Designing a minibinder against NADH dehydrogenase [ubiquinone] 1 alpha subcomplex subunit 2

The target, from Schistosomatidae, had this sequence: MAKFGAKVRELRFLVAHTAPSSAGIRDFISRHYLSLKSANPHVKFMIRESEGITPKVFARYEMGKEDYISVANNTADDIISRLKTLDRV

The starting binder, 75 residues long, had this one: GELSLNFPMSKEELEKVKDEVDTELEDKLLSKGYEPISIRTILKKENGEPYAIFNQKFLDKKGELKTEQVKVKLN

This is the structural model for those sequences.
Amino acid sequence: MAKFGAKVRELRFLVAHTAPSSAGIRDFISRHYLSLKSANPHVKFMIRESEGITPKVFARYEMGKEDYISVANNTADDIISRLKTLDRV
Amino acid sequence: GELSLNFPMSKEELEKVKDEVDTELEDKLLSKGYEPISIRTILKKENGEPYAIFNQKFLDKKGELKTEQVKVKLN
Repeated sequence: MAKFGAKVRELRFLVAHTAPSSAGIRDFISRHYLSLKSANPHVKFMIRESEGITPKVFARYEMGKEDYISVANNTADDIISRLKTLDRV
Repeated sequence: GELSLNFPMSKEELEKVKDEVDTELEDKLLSKGYEPISIRTILKKENGEPYAIFNQKFLDKKGELKTEQVKVKLN
């Protein structure tokens, strides 16, 4: 599972309850979330769920800086691969 | 967003309200030394008025799982 550098302080997972565009991130959360969290004990993990939201993963860094990826219609495997782009050295 | 089809609020408006409220709720938990886990938002109407119910899951300072609910009127 991906390991993030010390500059990554927080990961936030935005998930729609039922919309098909969030099926992959729901699958990721059910199968991989705990492993990812266990591999990154220095990172705060948060899940935000609602109907009608676009699935995204945000990373928060130093000085309030943030970045995100949109994961609509991504598979769980896509999300695993794309999370690495949120790392900062 | 199936439930949002009946609300007087666009998808973009809902996302903004949720982002603002979620951030405030998470920050309050963090300020108490608690660990936020998730916030699940459910849209409801009561007496014709739209509300958002925010169900929070978090760990307290002892590491115990807690849940709390906050209700916000939407207009």

The site centered on a target strand running from Lys44 to Ser50, with the target's His17 and Lys37 nearby. The binder's first strand paired with it through backbone hydrogen bonds, while its first helix placed Asp19, Asp22, Thr23 and Glu26 around target Arg48.

Every structure and binding outcome here was computed, not measured. Each variant was made from, and compared with, the best design so far, which I'll call the template. Residues are the binder's unless I assign them to the target.

Variant 1. Changing glycine 1 to leucine, glutamate 26 to glutamine and proline 36 to alanine was expected to weaken binding greatly. The binder could no longer be placed reliably. In the template, Glu26 formed a salt bridge with target Arg48 and, like Pro36, rested against target Met46, while Gly1 made no lasting contact. Losing the charge may have mattered, but the changes came together.

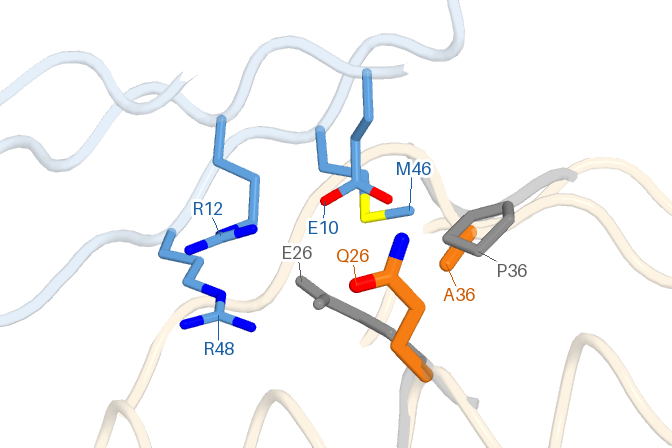
Glutamate 26 to glutamine and proline 36 to alanine, overlaid on the template's pose near target Met46 and Arg48, with old side chains gray, new ones orange and target residues blue. Each close-up shows one of several predicted models, with close polar atoms joined by dashes; a bond that most other predictions lack is treated as absent in the text.

Variant 2. The binder's first strand was changed, threonine 41 to isoleucine, and what followed for predicted binding was severe impairment. Isoleucine kept the backbone hydrogen bond to target Glu49, added one to target Ser50 and touched target Arg48. Meanwhile, Lys11 and Glu15 lost their packing against target Ile53. These contacts did not clearly explain so large a drop.

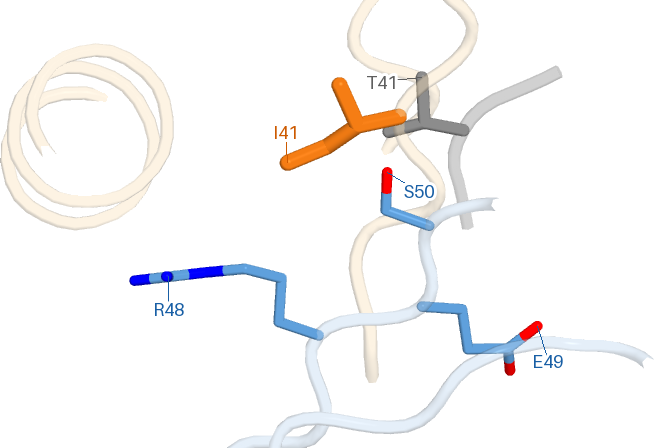
Threonine 41 to isoleucine, beside target Arg48, Glu49 and Ser50.

Variant 3. After aspartate 22 to phenylalanine, the predicted affinity was higher. This helix position gave up its salt bridge with target Arg48 but still lay against that residue, and Leu30 and Thr41 gained packing with target Met46 and Ser50, respectively. An aromatic face can suit arginine's flat charged group, and the neighboring acids perhaps made Asp22 dispensable. This became the template.

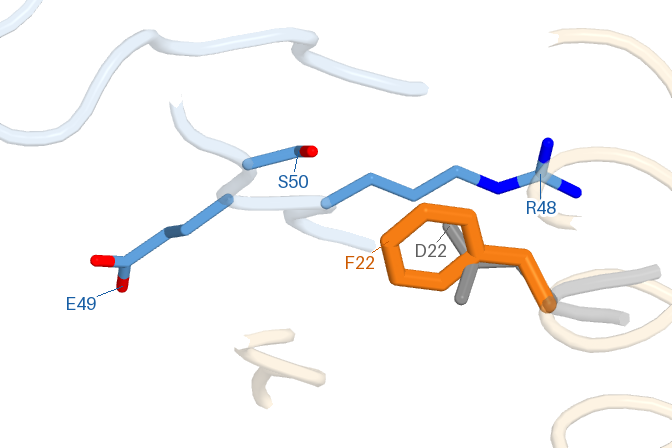
Aspartate 22 to phenylalanine, beside target Arg48, Glu49 and Ser50.

Variant 4. Changing glutamate 2 to aspartate, glutamate 15 to aspartate and arginine 40 to methionine was expected to weaken binding sharply. Met40 still lay against target His17 and Glu49, but lacked arginine's hydrogen bond to the former and salt bridge to the latter. Neither shortened acid held a contact. The lost polar bonds were a plausible cause, though not isolated.

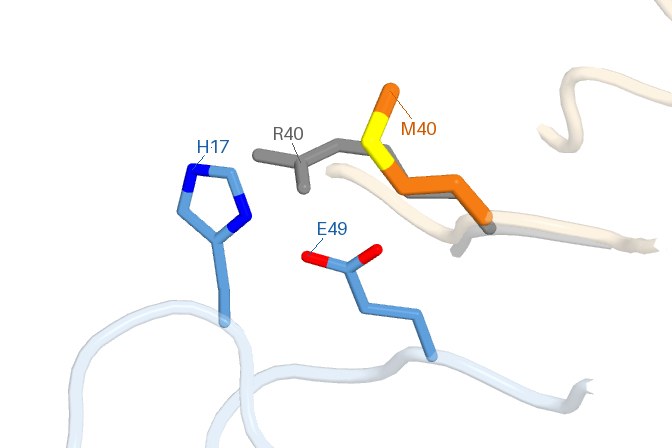
Arginine 40 to methionine, beside target His17 and Glu49.

Variant 5. The helix was changed, glutamate 15 to arginine, and modeled binding suffered. Glu15 had only grazed target Ile53, and arginine found no stable partner. Nearby Asp19 lost its salt bridge with target Arg48, so the cost may have been indirect.

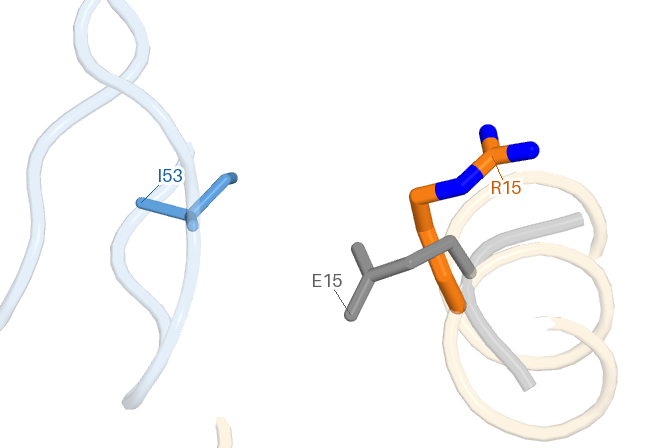
Glutamate 15 to arginine, near target Ile53.

Variant 6. After glutamate 2 to arginine, glutamate 26 to phenylalanine and leucine 30 to aspartate, the computed affinity was far lower. No dependable bound arrangement emerged. In the template, Glu2 touched target Glu51, Glu26 paired with target Arg48, and Leu30 covered target Lys44 and Met46. Removing a salt bridge and charging a nonpolar contact could both have hurt.

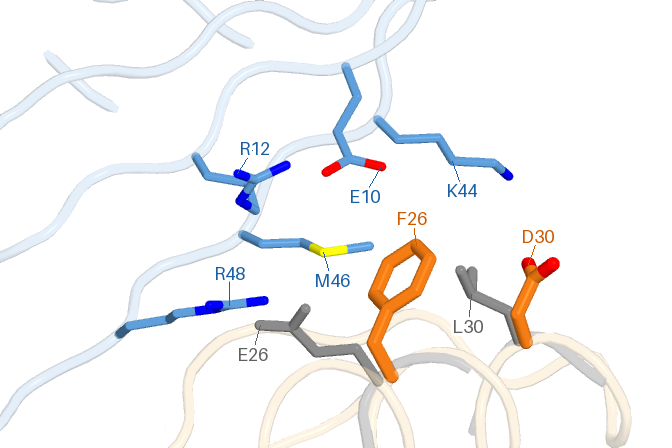
Glutamate 26 to phenylalanine and leucine 30 to aspartate, overlaid on the template's pose near target Lys44, Met46 and Arg48.

Variant 7. Changing glutamate 26 to lysine was expected to weaken binding greatly. Lysine stayed against target Met46 and found target Glu10, but forfeited the salt bridge to target Arg48 and sat near target Arg12 and Arg60. This single change suggested that the arginine-rich patch preferred a negative partner.

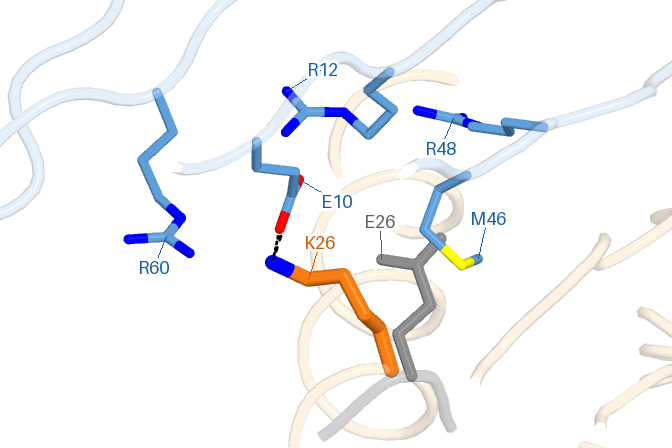
Glutamate 26 to lysine, among target Glu10, Arg12, Met46, Arg48 and Arg60.

Variant 8. The changes were aspartate 19 to valine, glutamate 35 to glycine and isoleucine 39 to histidine, and a large predicted impairment followed. The binder's position became uncertain. Asp19 and Glu35 had formed salt bridges with target Arg48 and Lys37, respectively, and the Ile39 backbone had paired with target Ile47 and Glu49. Disturbing any of these might have contributed.

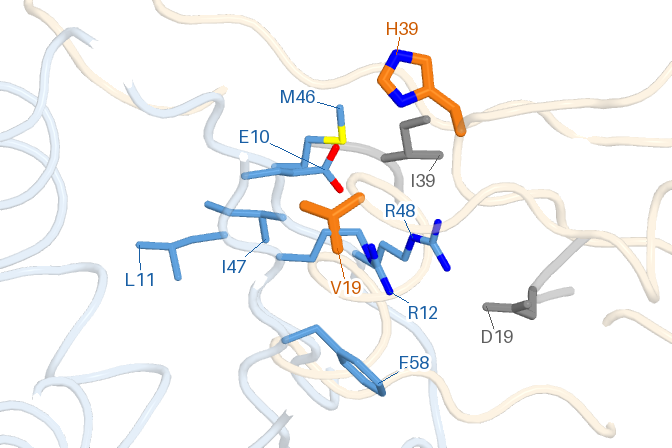
Isoleucine 39 to histidine and aspartate 19 to valine, overlaid on the template's pose near target Met46, Ile47 and Arg48.

Variant 9. After phenylalanine 22 to leucine, the predicted affinity was lower. Leucine still touched target Arg48, but Arg40 lost its salt bridge with target Glu49, and Thr41 lost contacts with target His17 and Ser50. Being nonpolar was apparently not enough to replace a flat ring.

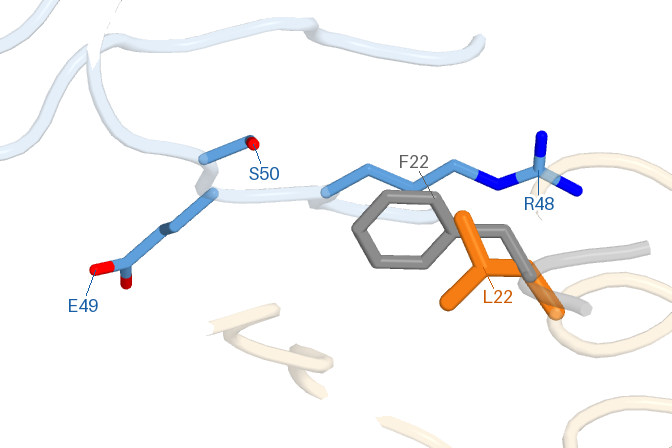
Phenylalanine 22 to leucine, beside target Arg48, Glu49 and Ser50.

Variant 10. Changing phenylalanine 22 to tryptophan was expected to leave binding about as it was. The larger ring stayed on target Arg48 and reached target Ser50 and Ile53, while Leu30 left target Met46 and Arg40 lost its hydrogen bond to target His17. Gains and losses seemed to cancel, and the template kept phenylalanine.

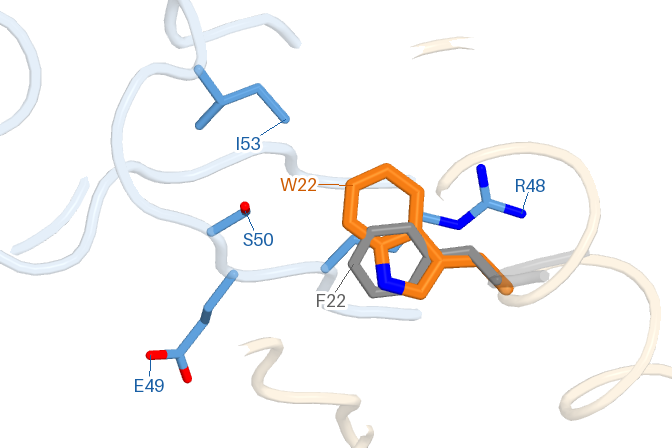
Phenylalanine 22 to tryptophan, beside target Arg48, Ser50 and Ile53.

Variant 11. The binder took aspartate 19 to glutamate, threonine 23 to tyrosine and arginine 40 to asparagine, and modeled binding was badly impaired. Tyr23 gained hydrogen bonds to target Arg12 and Glu66, but target Arg48 lost its hydrogen bond from position 23 and salt bridge from position 19. Neutral Asn40 could not form a salt bridge with target Glu49. The new contacts apparently did not repay the combined losses.

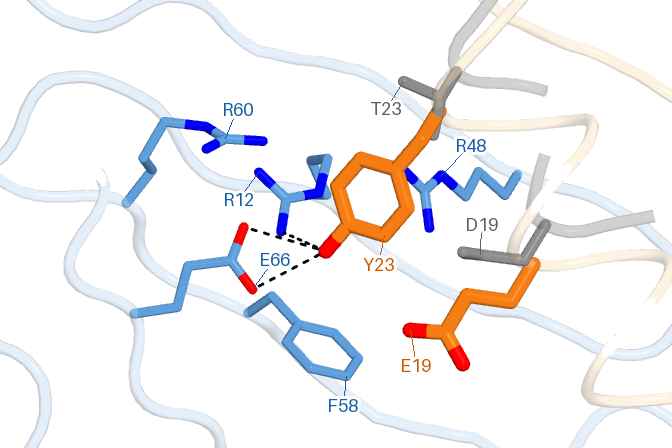
Threonine 23 to tyrosine and aspartate 19 to glutamate, near target Arg12, Arg48 and Glu66.

Variant 12. After proline 36 to leucine, the computed affinity was lower. Leucine still met target Met46, but Leu30 no longer did, and Ile37 lost its backbone hydrogen bond to target Ile47. Proline's rigid ring may have held the strand in shape for pairing.

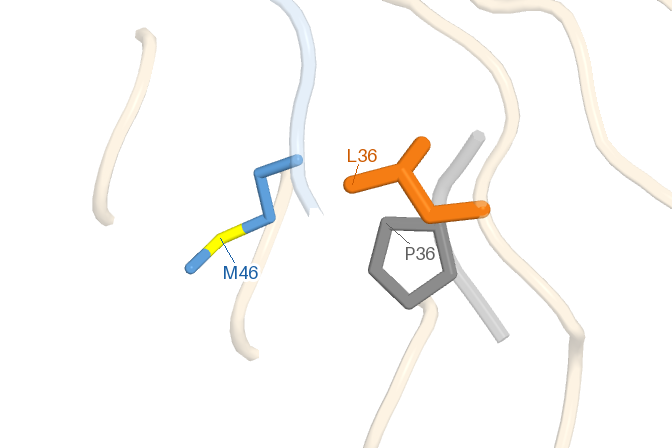
Proline 36 to leucine, beside target Met46.

Variant 13. Changing glutamate 35 to phenylalanine was expected to weaken binding severely. At the start of the strand, a salt bridge with target Lys37 gave way to simple packing, with no other contacts altered. That lysine seemed to need an opposite charge more than a ring.

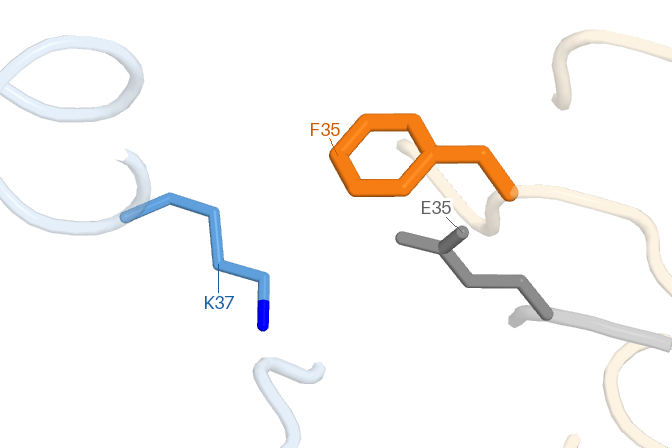
Glutamate 35 to phenylalanine, beside target Lys37.

Variant 14. The changes were glutamate 2 to lysine, aspartate 19 to asparagine and isoleucine 39 to arginine, and a steep fall in predicted binding followed. The complex could not be modeled with confidence. Lys2 might have eased repulsion from target Glu51, but Asn19 removed a charged partner of target Arg48, and Arg39 put a long, positive side chain on the pairing strand. Their effects could not be separated.

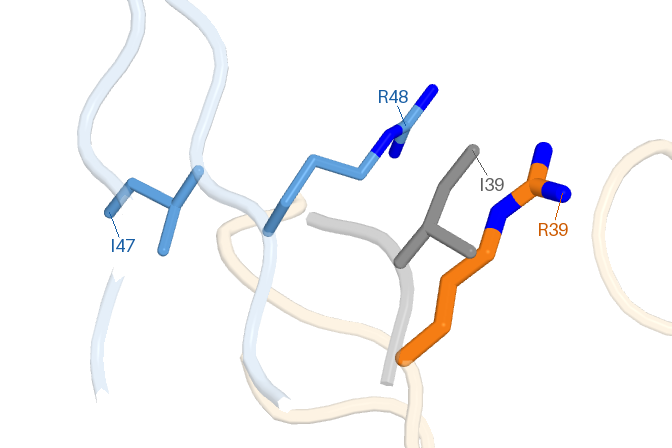
Isoleucine 39 to arginine, overlaid on the template's pose near target Ile47 and Arg48.

Variant 15. After glutamate 24 to methionine, isoleucine 42 to threonine and threonine 67 to tyrosine, the predicted affinity was higher. Before and after, position 42 only brushed target His17, while position 24 in the helix and position 67 in the third strand made no lasting target contact. The contacts did not explain the gain, and no single change could claim it. All three entered the template.

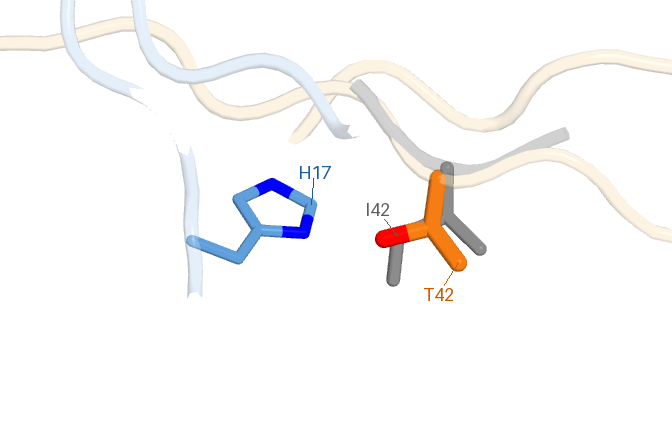
Isoleucine 42 to threonine, near target His17.

Variant 16. Changing phenylalanine 22 to aspartate, the original residue, was expected to weaken binding greatly. The salt bridge with target Arg48 returned, but position 22 no longer reached target Ser50, Leu30 left target Met46, and Thr41 lost its backbone hydrogen bond to target His17. Here a ring again seemed worth more than another charge pair.

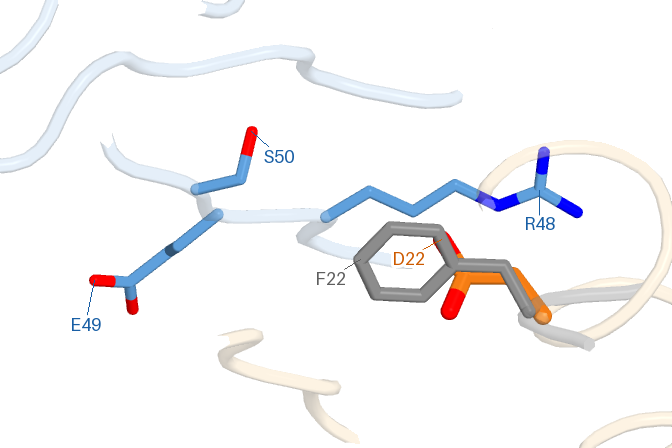
Phenylalanine 22 to aspartate, beside target Arg48, Glu49 and Ser50.

The best design overall was variant 15, carrying Phe22, Met24, Thr42 and Tyr67. Its interface was modeled with confidence, and its predicted binding was far better than the starting binder's.

Its sequence was: GELSLNFPMSKEELEKVKDEVFTMLEDKLLSKGYEPISIRTTLKKENGEPYAIFNQKFLDKKGELKYEQVKVKLN

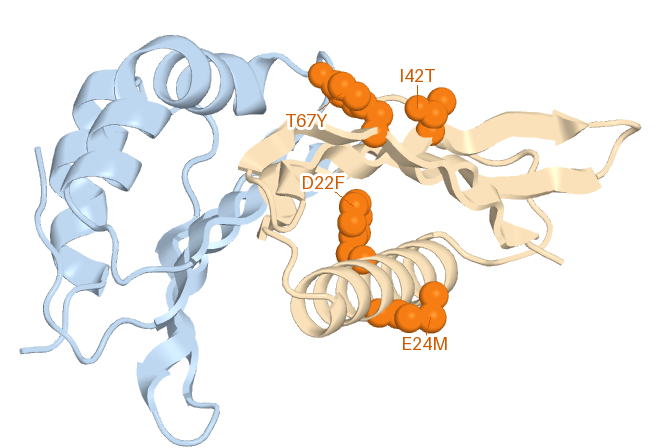
The final complex, with the target pale blue, the binder pale orange and side chains that differ from the start as orange spheres.

So what did this target want from a binder? The predictions favored a strand whose backbone at Ile37, Ile39 and Thr41 paired with target Ile47 and Glu49, with proline at 36. They favored complementary charges along it: glutamate at 35 for target Lys37 and, less certainly, arginine at 40 for target Glu49. On the helix, they favored an aromatic ring at 22 and an acid at 26 against target Arg48. Asp19 and Thr23 beside that arginine, and nonpolar Leu30 over target Met46, probably helped, though they were changed only in groups. Met24, Thr42 and Tyr67 were favored as a set.

The predictions argued against positive charge at 15 or 26, leucine or aspartate at 22, leucine at 36, a ring in place of the acid at 35, and isoleucine at 41.